Engineer: The surface this nanobody covers is a patch of helices, strands and loops on a methyltransferase from Mycobacteriaceae.

The target sequence is MFRSRRHHILIEAGTYKGETTAFFAQHAEHVYSVELHQELFAAAEKRFAAQSNVTLIHGDSLIEIPKLVANCQGDPPLVFLDGHFSGMGTAEGIEMEPAESTLRKLTDVAPPGTTIVIDDLRLFGSGLAGFPQLDTITAAARTAFPRAVIRTGLDSIVIEVASEG

The starting nanobody is QVQLVESGGGLAKPGGSLRLSCVATGTLSGIGLVGWYRQAPGKDRELVAEIMLEVLESYADSVKGRFTISRDDAKNAVYLQMSDLKSEDTAVYYCNIVDLTFEGDDFEFDDYWGQGTRVTVSS

Co-folded model of the target and the binder:
Amino acid sequence: MFRSRRHHILIEAGTYKGETTAFFAQHAEHVYSVELHQELFAAAEKRFAAQSNVTLIHGDSLIEIPKLVANCQGDPPLVFLDGHFSGMGTAEGIEMEPAESTLRKLTDVAPPGTTIVIDDLRLFGSGLAGFPQLDTITAAARTAFPRAVIRTGLDSIVIEVASEG
Amino acid sequence: QVQLVESGGGLAKPGGSLRLSCVATGTLSGIGLVGWYRQAPGKDRELVAEIMLEVLESYADSVKGRFTISRDDAKNAVYLQMSDLKSEDTAVYYCNIVDLTFEGDDFEFDDYWGQGTRVTVSS
């Protein structure tokens, strides 16, 4: 199967200072990036003001990523979940891993052909709050997407959501 | 310190095949992009194929359907399978890896290049 330009749209959880956003914008037709913190979002708006292929969203990735993915039914996206978006130290306390919660929300909306990349895999199993064991994240991915191709790379887990056939 | 070693170049006939290999020495933190570039005599270096974020493959129009990029994380290796070779594929081929690391409060990009491997397609 030819795999050139499998995804036109990249959706990033966590803009932060925008370095990865800028990098992705050189290699994707359009990038959507979600940032929760007002100060970081405002700085990113200034940074990308002239960049027509970048759309910034001020909001919670747990809410916004599923909405963005749901709007990509005819054009399955690449979803990039940085390990640092994982919500360590949330005020509510019991959320083990925002990436795991995001996977559960994507089960119902991700079109076949969607790719989900969860980065900074080394932090999983480290004992840090909100970073579960690698086996736990892998199991969650298999539960959410039982027919997906799931791979582990150097620092990432890659989930390729299966086509209906 | 990362160094890239390419191999697999050489002489091929039109319609033939070659497989280029690129093996990284040292420790890579978080590969953001791997790619193959080429430079023909008297021309600028051009992108041939790349993989971004381990999954997003892109190809130059001139090689689509003939070349396939791949990677093997266990071996720290990147490959270019070249099929149906043409004389215009004659060039020095360079491996490129962009290592994406999170340092302090920001991402850093470390860009590595190989020395090149020559491919000659002669009629």

How do they meet?

Analyst: The binder's CDR2 lies against a hydrophobic stretch including target Phe24, Leu78 and Phe80, while CDR3 reaches target Tyr16, Lys17 and Glu19. Numbering is sequential along each chain, not an antibody scheme. All structures and binding changes here come from a model's assessment of each variant's interface, not from measurement.

Engineer: The first round makes Glu54Arg, Glu57Trp, Asp106Glu and Phe109Glu in the binder. What happens?

Analyst: Predicted affinity is about the same, though the binder sits differently. Arg54 trades a hydrogen bond to target Ser156 for a salt bridge with Asp155. Glu109 hydrogen-bonds to target His27, giving up packing on Glu19 and Phe23. Trp57 and Glu106 find no stable partners. Gains and losses may cancel, and the starting design remains the current lead.

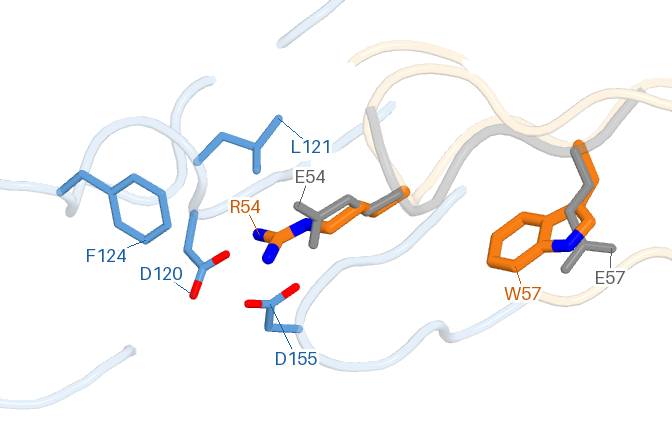
Glu54Arg and Glu57Trp near target Asp120, Leu121, Phe124 and Asp155, with the old binder overlaid on the new pose, old side chains gray, new ones orange and target residues blue. Dashes in these pictures mark polar contacts in a single prediction; the text counts only contacts that most of the models share.

Engineer: What about Val55Leu alone?

Analyst: Predicted affinity decreases. Val55 packs against target Thr115 and Val158, and with leucine the model cannot place the binder reliably. The longer side chain may fit poorly in this design, so valine stays.

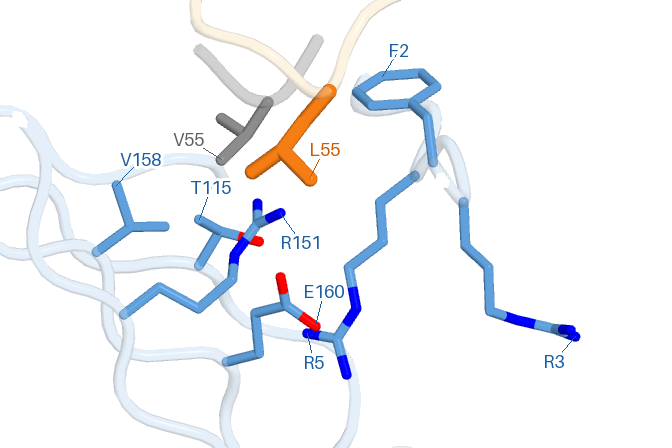
Val55Leu with target Thr115, Arg151, Val158 and Glu160.

Engineer: And Leu53Phe, Glu57Trp, Asp106Glu and Phe107Arg?

Analyst: Predicted affinity is much higher, making this the current lead. Phe53 keeps leucine's contacts with target Phe24 and Phe80. Where Glu57 only grazed the target, Trp57 packs against His7, His27 and Leu78 and forms a backbone hydrogen bond with Arg6. Glu106 makes a salt bridge with target Lys17. Arg107 replaces a ring lying against target Thr20 and Asp82 with a hydrogen bond to Thr20 and salt bridges to Asp82 and Asp119, a natural match for an acidic patch. No substitution earns the credit alone, and Trp57 and Glu106 brought no net gain in the first round's combination.

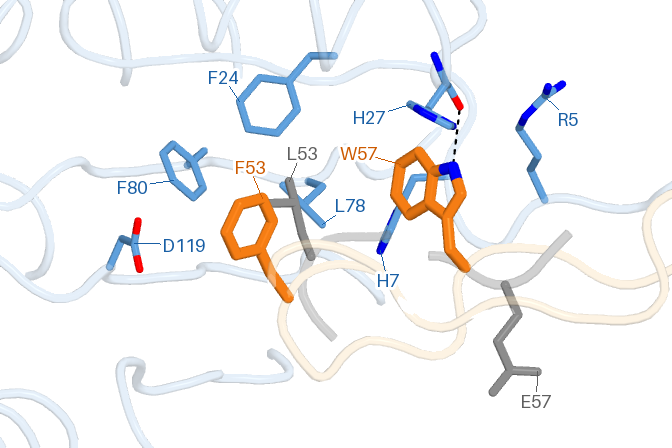
Glu57Trp and Leu53Phe among target His7, Phe24, His27, Leu78, Phe80 and Asp119.

Engineer: How do Ser29Arg, Leu33Ser and Asp105Asn fare on that lead?

Analyst: Predicted affinity decreases sharply, and no dependable pose emerges. In the lead, Ser29 has no regular partner, Leu33 packs on target Phe23 and His27, and Asp105 hydrogen-bonds to Tyr16. Shrinking Leu33 to a polar serine plausibly removes useful packing, but the effects cannot be separated.

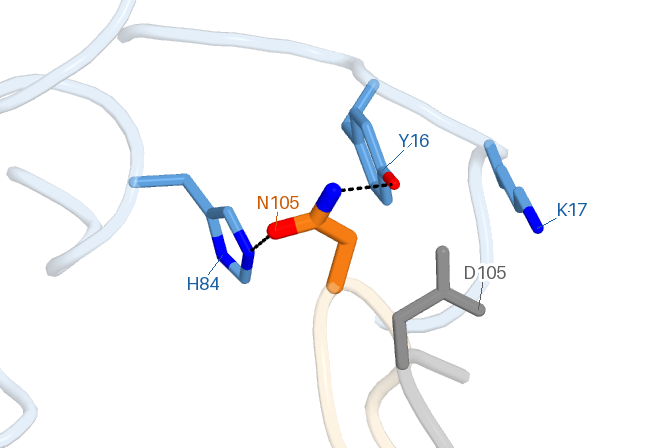
Asp105Asn with target Tyr16, Lys17 and His84.

Engineer: Suppose we take Ser29Val, Leu33Trp, Phe53Trp and Asp105Ser.

Analyst: Predicted affinity is far lower, and the binder shifts. Trp33 touches target Phe23 and Phe24 but loses His27, Trp53 adds Leu78 and Val117, and Ser105 leaves Tyr16 for His84. Position 29 still touches nothing consistently. The bulkier rings may displace their neighbors, since binder Met52 loses target Phe24.

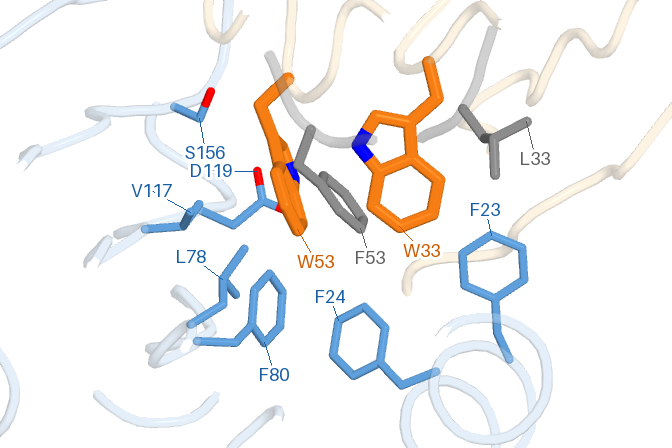
Phe53Trp and Leu33Trp near target Phe23, Phe24, Leu78, Phe80 and Val117.

Engineer: What comes of Ser29Gly, Gly30Arg, Ile31Pro and Leu56Asp?

Analyst: They lower predicted affinity. Positions 29 and 31 remain without lasting contacts. Arg30 and Asp56, at positions previously contributing little, form salt bridges with target Asp119 and Arg5 respectively. However, binder Trp57 loses its backbone bond to target Arg6 and its packing on His7, which may outweigh the new charge pairs.

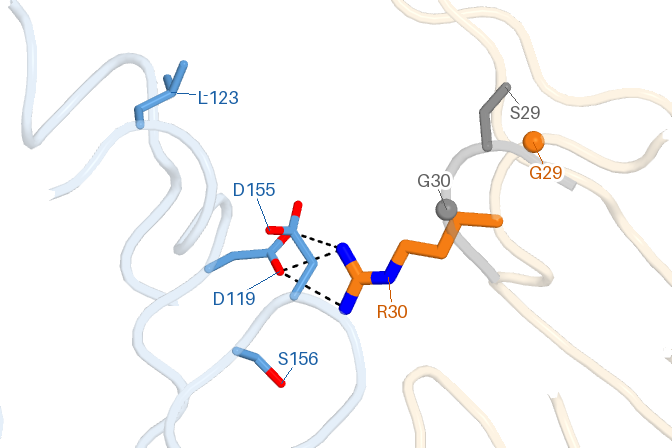
Gly30Arg and Ser29Gly near target Asp119, Leu123, Asp155 and Ser156.

Engineer: What does Tyr59Trp do by itself?

Analyst: Predicted affinity increases, and this becomes the current lead. Tyr59 packs on target Ser4 and shares a backbone hydrogen bond with it. Tryptophan preserves both and extends the packing to Arg5 and Arg6. Its broader ring probably covers more of this strand, where arginines offer long flanks to lie against.

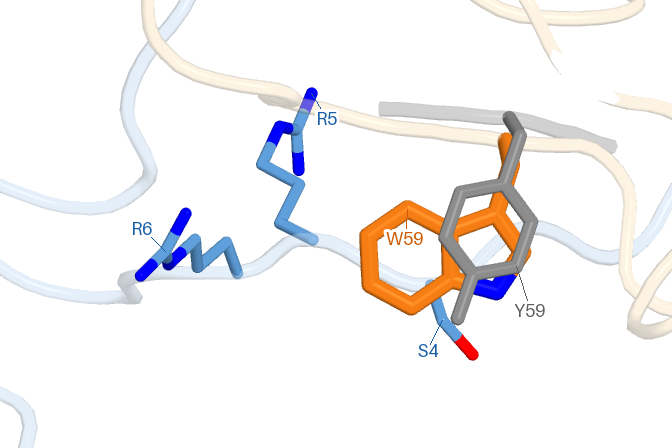
Tyr59Trp beside target Ser4, Arg5 and Arg6.

Engineer: And Gly30Trp, Glu54Gly and Leu100Gln?

Analyst: There is little change in predicted affinity, so the current lead stands. Trp30 packs on target Leu154, which glycine only brushed. Gly54 keeps the backbone bond to target Arg151 but loses packing on Gly153 and Val158. Gln100, like leucine, makes only glancing contact. Packing gained at one position may offset that lost at another.

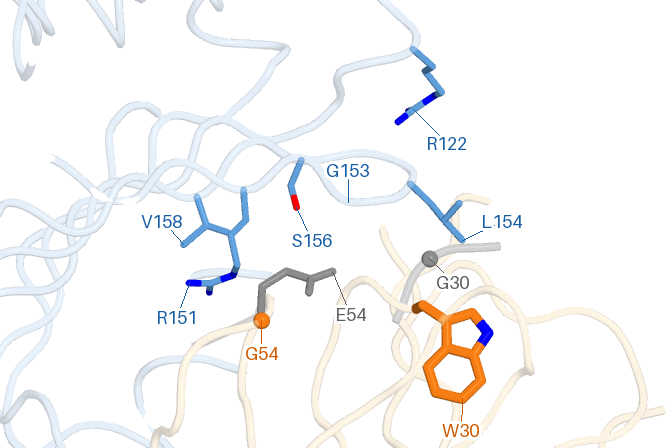
Glu54Gly and Gly30Trp near target Arg151, Gly153, Leu154 and Val158.

Engineer: How about Leu33Arg, Glu54Ile, Phe102Arg and Arg107Asn?

Analyst: A large decrease in predicted affinity follows, with the binder's placement uncertain. In the lead, Leu33 rests on target Phe23 and His27, Glu54 on Gly153 and Val158, and Phe102 on Arg122. Arg102 could face a like charge, and neutral Asn107 cannot keep the salt bridge to target Asp119. Either might contribute.

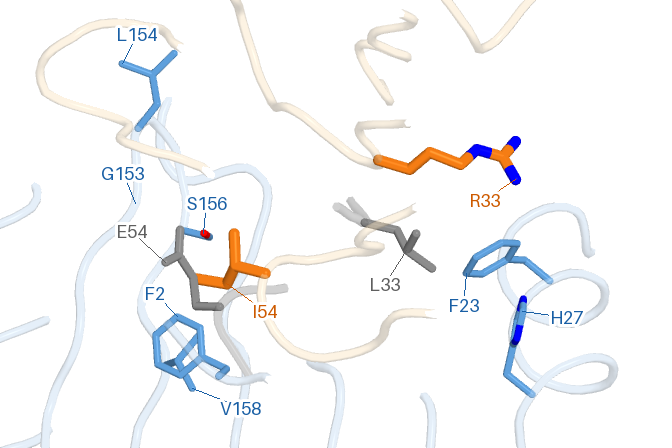
Glu54Ile and Leu33Arg with target Phe23, His27, Gly153 and Val158.

Engineer: What follows from Glu54Ile, Ser58Trp and Trp59Ala?

Analyst: Predicted affinity is much lower. Ile54 packs along target Arg151 to Gly153 without the earlier backbone bond, and position 58 moves from Arg5 to Arg3 and Ser4. Ala59 loses tryptophan's hold on the target, and binder Trp57 loses its bond to Arg6 and packing on His7. A ring at 58 apparently cannot make up for these losses.

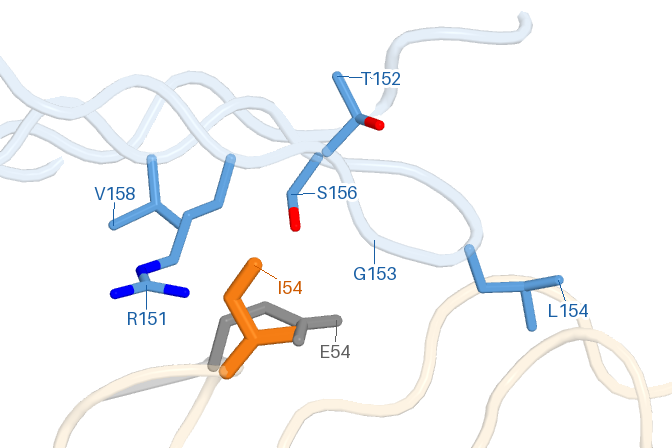
Glu54Ile beside target Arg151, Thr152, Gly153 and Leu154.

Engineer: Then Glu50Trp, Val55Asn, Leu56Gln and Trp59His?

Analyst: Predicted affinity decreases steeply, and the model settles on no trustworthy arrangement. Glu50 and Leu56 hardly meet the target in the lead, whereas Val55 packs on Arg6, Thr115 and Val158, and Trp59 covers Ser4 to Arg6. A polar amide and a smaller ring may serve those spots poorly.

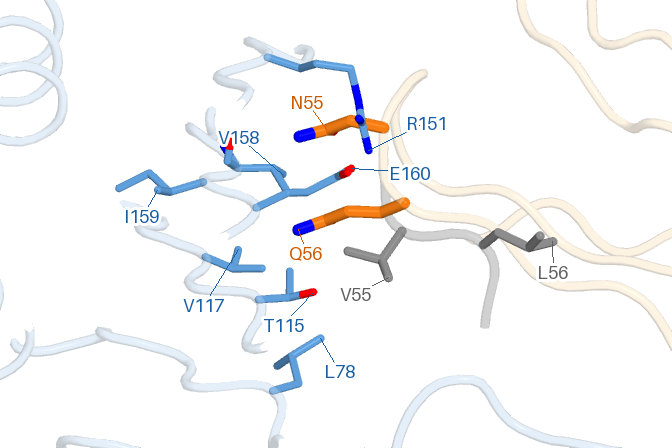
Val55Asn and Leu56Gln overlaid on the earlier design's pose, near target Leu78, Thr115, Val117 and Val158.

Engineer: Where do Glu50Tyr, Phe53Ser, Ser58Thr and Arg107Tyr leave us?

Analyst: With far lower predicted affinity and an unresolved pose. Glu50's contact is marginal in the lead, and Ser58 touches target Arg5. The likelier costs are removing Phe53's ring from target Phe24, Phe80 and Val117, and removing Arg107's charge from beside Asp119.

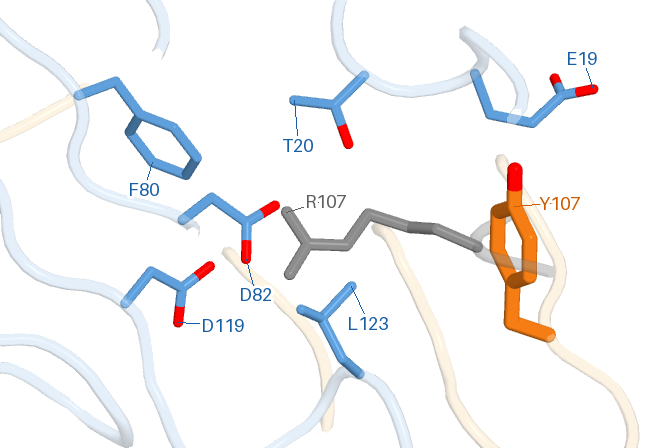
Arg107Tyr overlaid on the earlier design's pose, near target Thr20, Asp82 and Asp119.

Engineer: What about Gly30Asp, Val55Leu and Leu100Arg?

Analyst: Predicted affinity is higher, and all three enter the current lead. Arg100 turns leucine's faint contact with target Asp119 into a salt bridge, while binder Arg107 gains one with Asp155. Leu55 keeps valine's partners and adds target Glu160. Asp30 sits near target Asp155, a like charge, which does not explain a gain. Val55Leu alone lowered predicted affinity in the starting design, so either its surroundings now suit it or the other changes compensate.

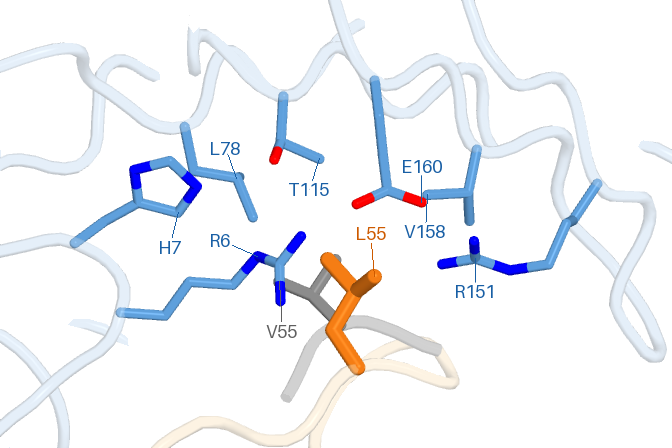
Val55Leu among target Arg6, Thr115, Val158 and Glu160.

Engineer: How do Leu55Asp, Trp57Ser and Trp59Leu compare?

Analyst: Predicted affinity decreases greatly, leaving no credible pose to inspect. Asp55 would put a negative charge where leucine packs on target Val158 and Glu160. The other substitutions strip away the rings lying on target Ser4 to His7, Leu10 and Leu78, probably removing much of CDR2's packing.

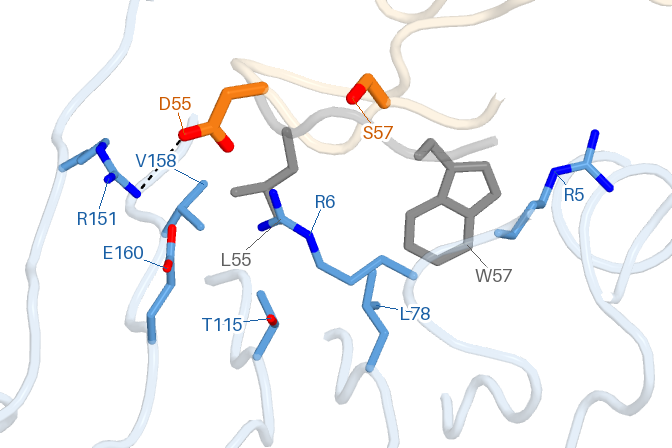
Leu55Asp and Trp57Ser with target Arg6, Leu78, Thr115, Val158 and Glu160.

Engineer: And Phe53Leu, Trp59Tyr and Phe109Glu?

Analyst: Here predicted affinity is much lower, and the binder's position is in doubt. Leu53 offers less surface to target Phe24 and Phe80, Tyr59 undoes an isolated gain, and Glu109 puts an acid where a ring packed on Glu19, Thr20 and Phe23. Phe109Glu also appeared in the neutral first round, in a different pose, so it cannot simply take the blame.

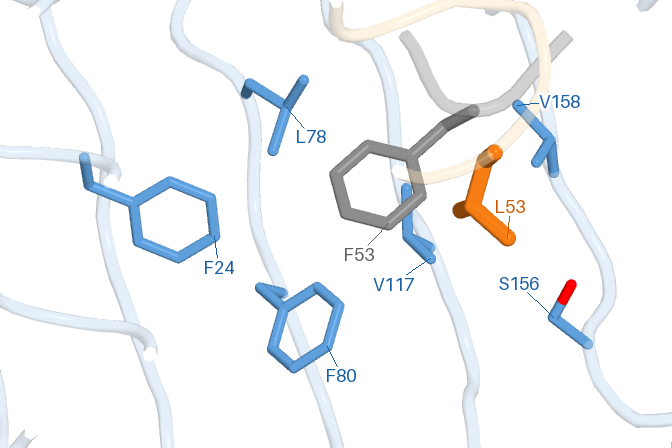
Phe53Leu near target Phe24, Leu78, Phe80 and Val117.

Engineer: Which design comes out best overall?

Analyst: The one from round thirteen, with a confidently modelled interface and much higher predicted affinity than the start. It carries Gly30Asp, Leu53Phe, Val55Leu, Glu57Trp, Tyr59Trp, Leu100Arg, Asp106Glu and Phe107Arg.

Its sequence is QVQLVESGGGLAKPGGSLRLSCVATGTLSDIGLVGWYRQAPGKDRELVAEIMFELLWSWADSVKGRFTISRDDAKNAVYLQMSDLKSEDTAVYYCNIVDRTFEGDEREFDDYWGQGTRVTVSS

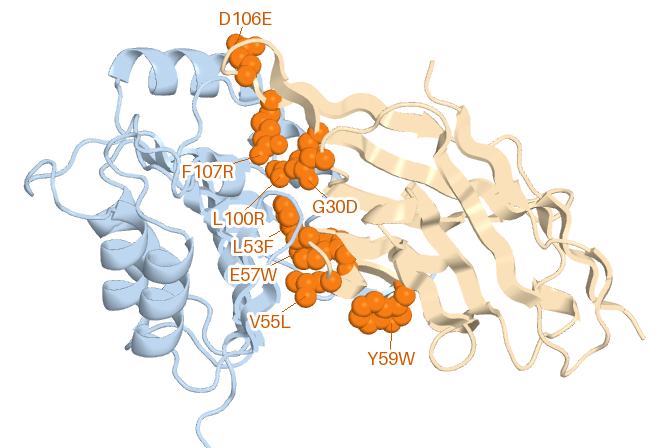
The final complex, with the target pale blue, the binder pale orange and side chains that differ from the start as orange spheres.

Engineer: So what does this target want from a binder?

Analyst: The predictions favor a hydrophobic CDR2: phenylalanine at 53 against target Phe24 and Phe80, an aliphatic residue at 55 against Thr115 and Val158, and tryptophans at 57 and 59, whose backbones bond to target Arg6 and Ser4. They also favor arginines at binder positions 100 and 107, facing the acidic patch around target Asp119, with binder Leu33 and Phe109 covering target Phe23. Only Tyr59Trp is an isolated gain, and the rest is inferred from combinations.

The predictions disfavor combinations that shrink those CDR2 side chains or make them polar, enlarge Phe53, replace Leu33 or neutralize Arg107. New contacts elsewhere do not appear to pay when Trp57 loses its hold on target Arg6 and His7.